Student: What is the target, and where does the binder sit on it?

Tutor: It is a DUF2845 domain-containing protein from Alteromonadaceae. A minibinder of 76 residues pairs its second strand with a target strand and reaches neighboring hydrophobic and lysine side chains. All structures and binding outcomes here are computed, not measured.

Student: The target sequence is: MRYFGVLFILFSLTAFAQDTNRVSNIKCKGGWVTSGTSKLEVISYCGQPKYTDVTSGDNMVKSEDLLYTIKRKDYIISFSNGKVVHMGTIK

The starting binder, our first reference, is: SLEANFYAESRKDLRDLVKIVSEEGGDLEIVVFENGVVLYDDSDDKKEIREFKKLTRKIERIAKKKGVKITVEVDD

Modelled complex:
């Protein structure tokens, strides 16, 4: 009886992260949106969002996501205490 | 509709690219990623598609003239 040893040293290749989904700036008609932009400014610059989701946890910090469609692509602008903390795409 | 992706090689190139695109893009919305800039045109009109492609080539030409290192990709 013969055993053929099969030795596969497989490193799991992690798919590349979604860094291409992170957005640093958006120019809307009324102005630029960046981290720290207020919710009022975002609405002033970009108009009414298509969708709003209140994502606050079980505490006192209000978190919100605003969804904007720019030329048939959707972007989420995320807020903490009324200031932008993250922007990204939905695919 | 069209999507034009401009990939910058460095953060300096990205800053310079954003300036060029802002100046040349008129009223177009601009989305800035960490490694590039995206412009969109959602028209199905052949004339507007040609003008958008001309704009992307103009931006690439200006970037080359100024020594800004970018790669351009245009998708339908």
């Amino acid at each position: 009886m013969r055993y053929f040893g099969v030795l596969f040293i497989l490193f799991s290749l992690t798919a590349f992260a979604q860094d291409t989904n992170r957005v640093s700036n958006i120019k809307c008609k009324g102005g630029w949106v960046t981290s720290g932009t207020s919710k009022l400014e975002v609405i002033s610059y970009c108009g009414q969002p298509k969708y709003t989701d209140v994502t606050s946890g079980d505490n006192m910090v209000k978190s919100e996501d605003l969804l904007y469609t720019i030329k048939r692509k959707d972007y989420i602008i995320s807020f903490s205490n009324g200031k932008v903390v993250h922007m990204g795409t939905i695919k | 509709s069209l999507e034009a992706n401009f990939y910058a090689e460095s953060r300096k190139d990205l800053r310079d690219l954003v300036k060029i695109v802002s100046e040349e893009g008129g009223d177009l919305e601009i989305v800035v990623f960490e490694n590039g800039v995206v412009l969109y045109d959602d028209s199905d009109d052949k004339k507007e598609i040609r003008e958008f492609k001309k704009l992307t080539r103009k931006i690439e030409r200006i970037a080359k003239k100024k020594g800004v290192k970018i790669t351009v990709e245009v998708d339908d």

In the reference, the binder's V18, in its first helix, rests against target W32. True or false: V18D strengthens predicted binding.

Tutor: False; predicted binding gets far weaker, with no reliable pose. Aspartate probably suits this spot poorly because it puts a charge where a hydrophobic side chain covers the tryptophan.

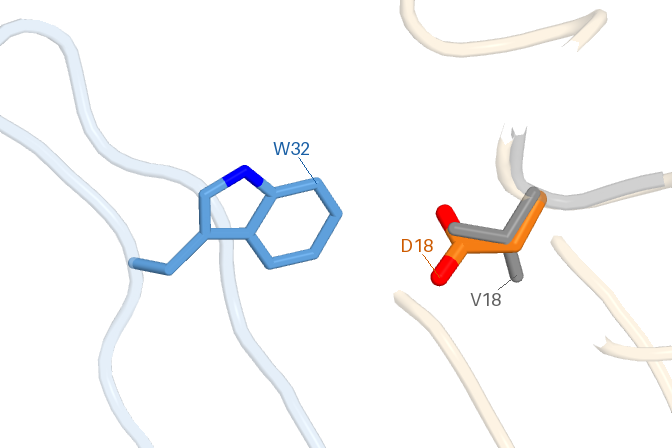
V18D overlaid on the reference pose near target W32, with old side chains gray, new ones orange and target residues blue. Each close-up shows one of several predicted models, with close polar atoms joined by dashes; the discussion ignores those that don't recur across predictions.

Student: Binder E3, in the first strand, forms a salt bridge with target K73. Binder I30, in the second, pairs backbones with target K27 and touches K27 and W32. Is E3F/I30L bad news for binding?

Tutor: Yes, very bad news in the prediction, which finds no convincing pose. Phenylalanine cannot form the salt bridge, and leucine favors strands less than isoleucine does. Either could be responsible.

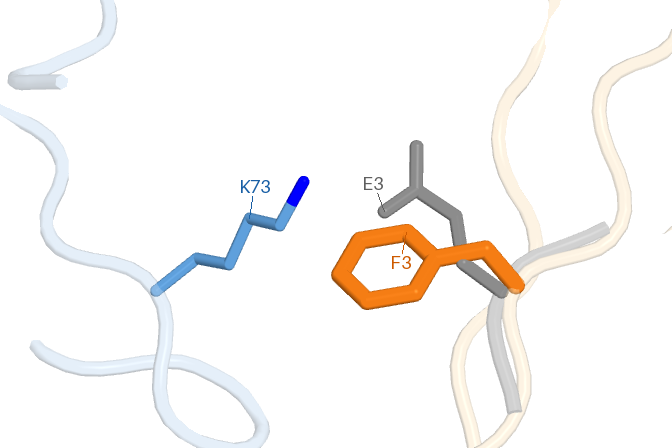
E3F overlaid on the reference pose near target K73.

Student: In the binder's loops, E29 lies against target I70 and E34 grazes target R22. If I introduce E29K/E34N, does binding go down?

Tutor: Yes, it is predicted to drop sharply, leaving the pose uncertain. Two negative charges go and a positive one arrives, which plausibly suits this basic surface badly.

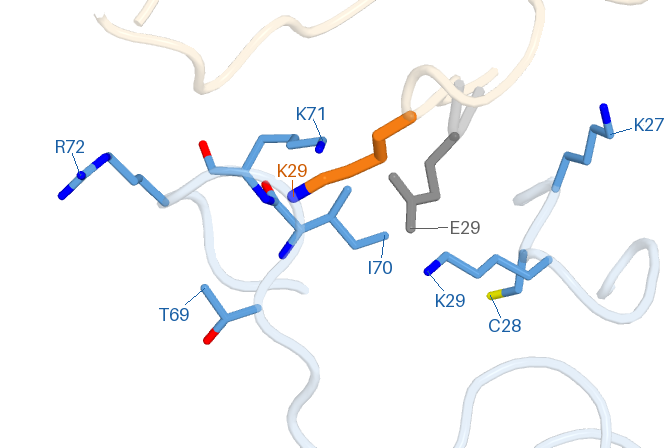
E29K overlaid on the reference pose near target K29, I70 and K71.

Student: The binder's helical S22 only brushes target W32. True or false: S22R improves binding.

Tutor: False; modelled binding is much weaker and no pose is dependable. Arginine may be too bulky here, and its charge may be unwelcome near target K27.

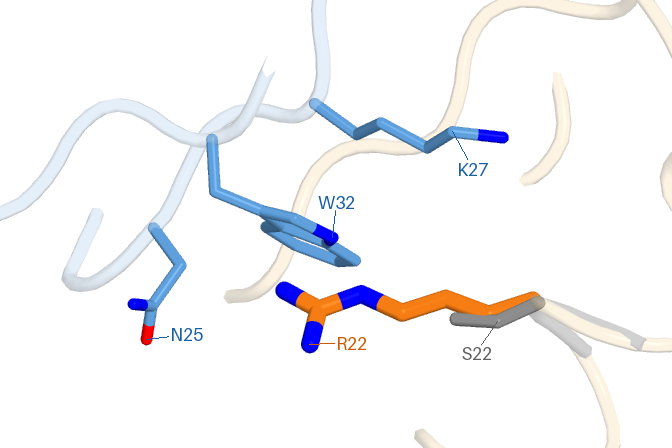
S22R overlaid on the reference pose near target N25, K27 and W32.

Student: Binder V32, in the second strand, makes backbone hydrogen bonds with target S24 and N25 and nestles against N25 and W32. Is changing it along with E3, the partner of target K73, in E3D/V32L bad news?

Tutor: Yes, the predicted loss is large, with no clear placement. Aspartate may be too short to reach K73, or leucine too large for the paired strands.

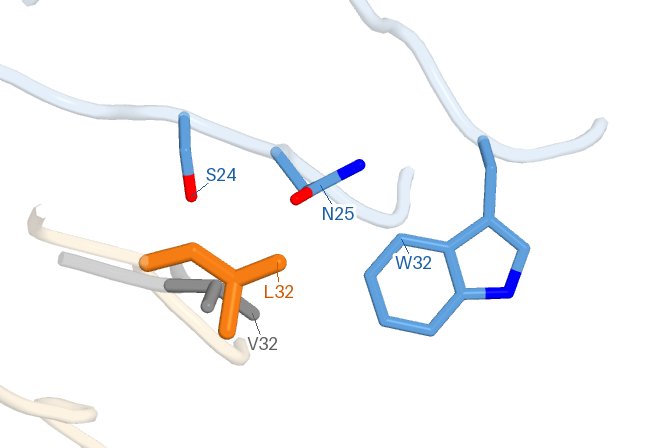
V32L overlaid on the reference pose near target S24, N25 and W32.

Student: If I introduce E3Y/S22Y, at the binder's bridge to target K73 and its light contact with target W32, does binding go down?

Tutor: Yes, steeply in the model, and the pose is unresolved. Bulk at binder position 22 is again a suspect, but so is the missing charge at 3.

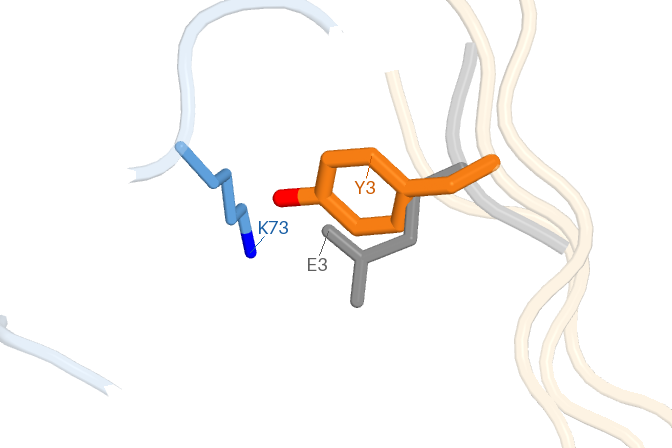
E3Y overlaid on the reference pose near target K73.

Student: The binder's helical L17 has no consistent target contact, while E3 pairs with target K73. True or false: E3Q/L17I strengthens binding.

Tutor: False; expected binding is far weaker, without a trustworthy pose. Glutamine is similar in size to glutamate but neutral, so the charge may matter. Isoleucine could also unsettle the helix.

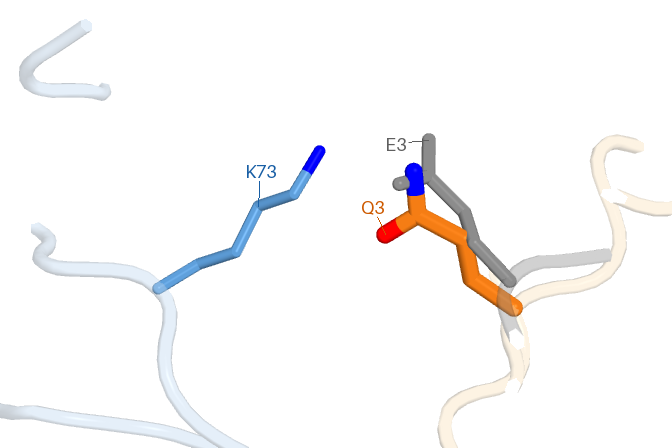
E3Q overlaid on the reference pose near target K73.

Student: Binder D42, in a loop, touches target K71 and forms a salt bridge with it. V32 sits against target N25 and W32. Is V32F/D42A bad news?

Tutor: Yes, predicted binding falls a long way and no firm pose emerges. A ring may crowd the strand pairing, and alanine removes a charge. Their effects cannot be separated.

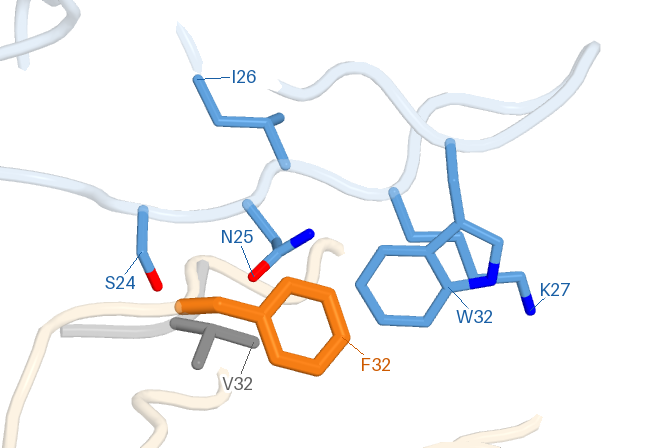
V32F overlaid on the reference pose near target S24, N25 and W32.

Student: If I introduce D42E alone, at that same bridge to target K71, does binding go down?

Tutor: No, it holds about steady in the prediction, and the reference stays. Binder E42 only skims target I70 and K71, so this particular salt bridge seems dispensable, at least while the negative charge remains.

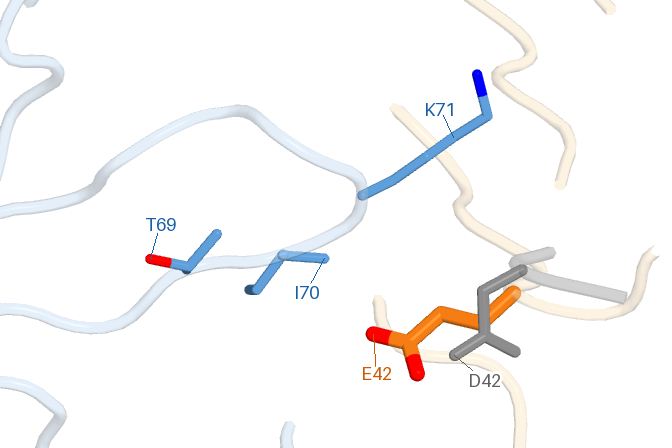
D42E near target I70 and K71, with the old binder overlaid on the new pose.

Student: Back to binder E3, which meets target K73, and I30, which pairs with target K27. True or false: E3K/I30P strengthens binding.

Tutor: False; computed binding is much weaker, with no credible pose. Lysine would face another lysine, and proline lacks the backbone NH used in strand pairing. Either could do the damage.

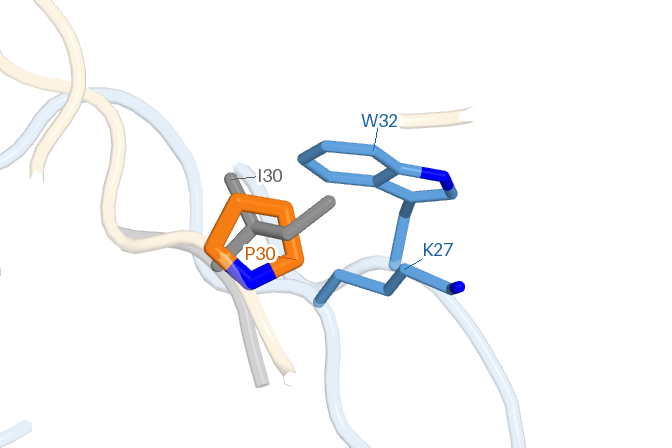
I30P overlaid on the reference pose near target K27 and W32.

Student: The binder's loop residue E34 makes only glancing contact with target R22. Is E34D bad news?

Tutor: No, it's good news: predicted binding improves, and this design becomes the reference. D34 forms a salt bridge with R22, probably because the shorter side chain places its charge better. The earlier asparagine, though of similar size, has no charge to offer.

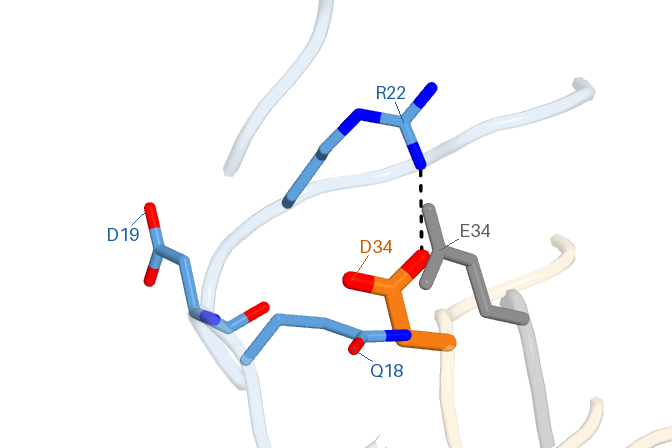
E34D near target Q18, D19 and R22.

Student: Binder S22 lightly touches target W32, and V32 bonds with target S24 and N25 while contacting N25 and W32. If I introduce S22G/V32T, does binding go down?

Tutor: No, it is predicted to go up, and both changes join D34 in the reference. Binder G22 still brushes W32. T32 loses its packing against W32 but keeps the strand pairing and hydrogen-bonds to N25, including its backbone. Threonine has valine's branched shape plus a hydroxyl, which may suit this polar spot better than leucine or phenylalanine. Glycine may leave useful room, so neither change gets sole credit.

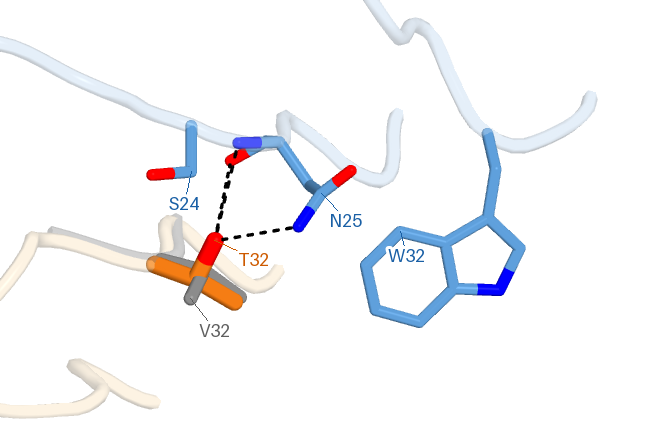
V32T near target S24, N25 and W32.

Student: Binder L2, in the first strand, grazes target K71. F33, in the second, lies against target V23 and T89. True or false: L2I/F33L strengthens binding.

Tutor: False; predicted binding is far weaker and the placement is unreliable. Leucine may not cover that patch as the ring does, although L2I could contribute.

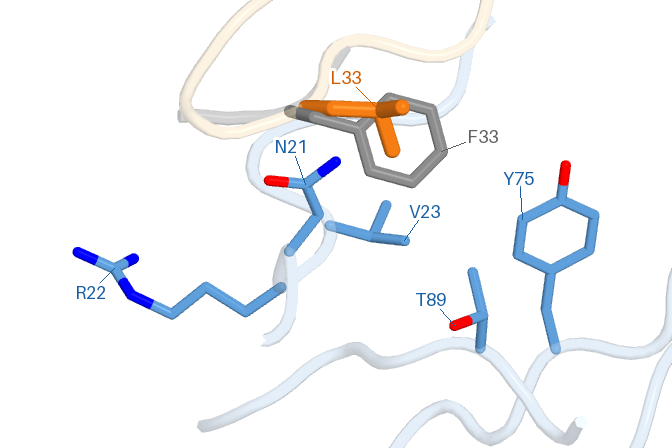
F33L near target V23, Y75 and T89.

Student: Binder Y40, in the third strand, rests on target I70 and K71 and hydrogen-bonds to target Y75. E3 still bridges to target K73. Is E3Q/Y40Q bad news?

Tutor: Yes, the modelled loss is large. Q3 makes only a hydrogen bond with K73, and Q40 keeps the K71 and Y75 contacts but loses I70. Binder E29 gains a salt bridge to K71, and T32 now touches target W32, but these evidently don't compensate. The lost charge and the lost ring are both plausible causes.

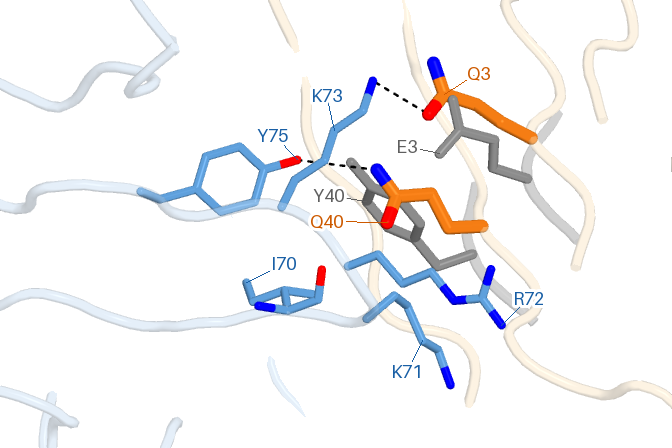
E3Q/Y40Q near target I70, K71, K73 and Y75.

Student: Binder E29 now lies against target K29 and I70, and Y40 contacts target I70, K71 and Y75. If I introduce E29A/Y40K, does binding go down?

Tutor: Yes, heavily in the prediction, with no settled pose. Both changes may strip packing from I70, and the new lysine adds positive charge near K71 and K73.

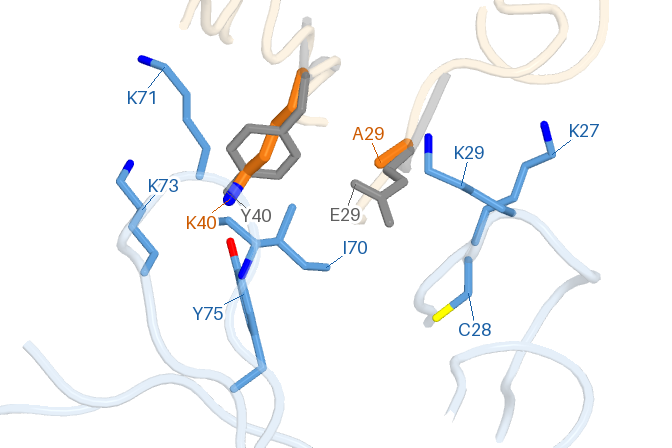
E29A/Y40K overlaid on the reference pose near target K29, I70, K71 and Y75.

Student: In the binder's second strand, V31 fits against target V23, I26 and Y75, and F33 against V23 and T89. True or false: V31L/F33I strengthens binding.

Tutor: False; binding is expected to be much weaker, and the pose is doubtful. Both replacements are hydrophobic, which suggests that shape matters here too, though we cannot tell at which position.

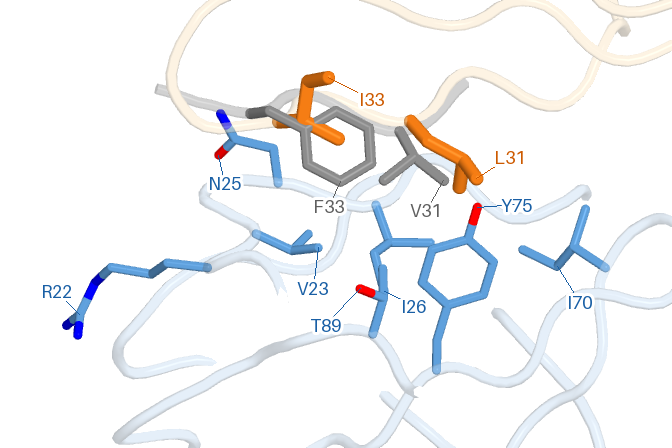
V31L/F33I overlaid on the reference pose near target V23, I26, Y75 and T89.

Student: Binder D41, in the third strand, hardly reaches target K71. Is D41Y bad news?

Tutor: Yes, predicted binding gets weaker. Y41 is just as marginal against K71, so the contacts don't explain it. Losing a negative charge near a basic surface is one possibility.

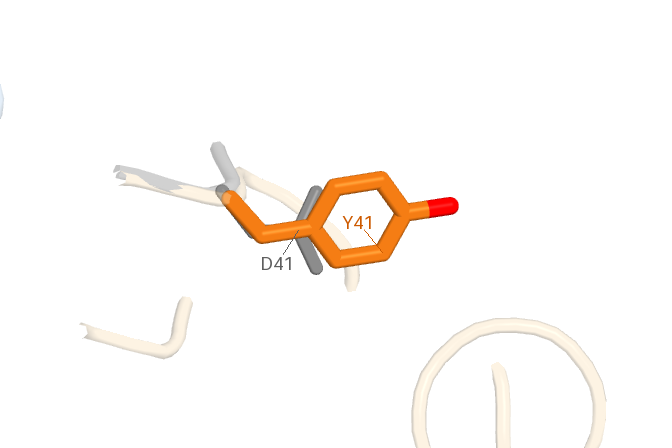
D41Y, with no target residue close enough to be drawn.

Student: Binder E29 contacts target K29 and I70, and binder D75, in the fourth strand, brushes target K71. If I introduce E29I/D75E, does binding go down?

Tutor: No, it goes up in the prediction, making this the reference. Binder I29 keeps only the I70 contact, and E75 still just brushes K71. Elsewhere, binder E3 now rests against K71, and binder D76 makes a backbone hydrogen bond to it. Isoleucine may match I70 better than charged glutamate, lysine or small alanine, but D75E could share the credit.

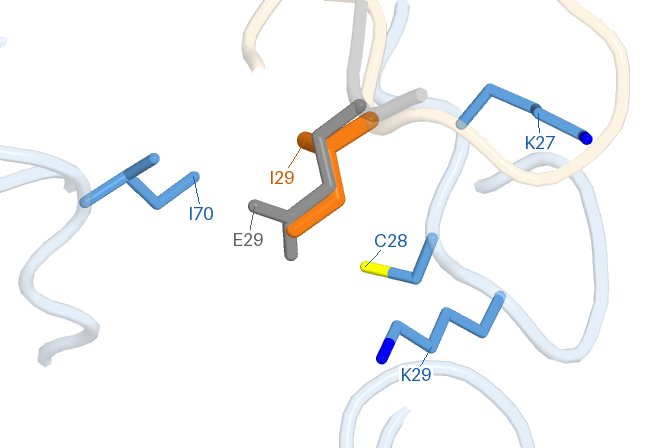
E29I near target K27, K29 and I70.

Student: Which design is best overall?

Tutor: That one, carrying S22G/E29I/V32T/E34D/D75E. Its modelled interface is confident, and it is predicted to bind far better than the start.

Its sequence is: SLEANFYAESRKDLRDLVKIVGEEGGDLIIVTFDNGVVLYDDSDDKKEIREFKKLTRKIERIAKKKGVKITVEVED

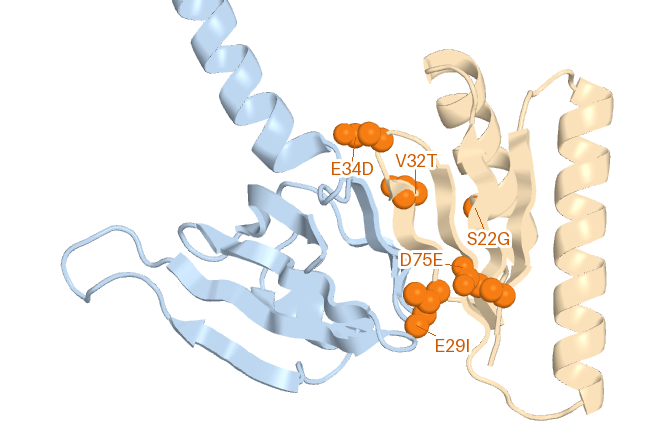
The final complex, with the target pale blue, the binder pale orange and the side chains that differ from the start as orange spheres.

Student: So what does this target want from a binder?

Tutor: The predictions favor a strand that pairs with target S24, N25 and K27 through binder positions 30 and 32. Along it, they favor isoleucine at 30 against target W32, valine at 31 against V23, I26 and Y75, threonine at 32 for bonding to N25, and phenylalanine at 33 over V23 and T89.

Around that strand, they favor hydrophobic V18, a small residue at 22, and I29 and Y40 against target I70. Acids suit the basic rim: binder E3 meets target K73, and D34 gains a bridge to target R22 when introduced, although that bridge is not among the final model's main contacts.

They disfavor aspartate at 18, bulk at 22 or 32, proline in the pairing strand, tyrosine at 41, and added positive charge near the target's lysines. Many of these preferences come from paired changes, so they are less certain than those tested alone.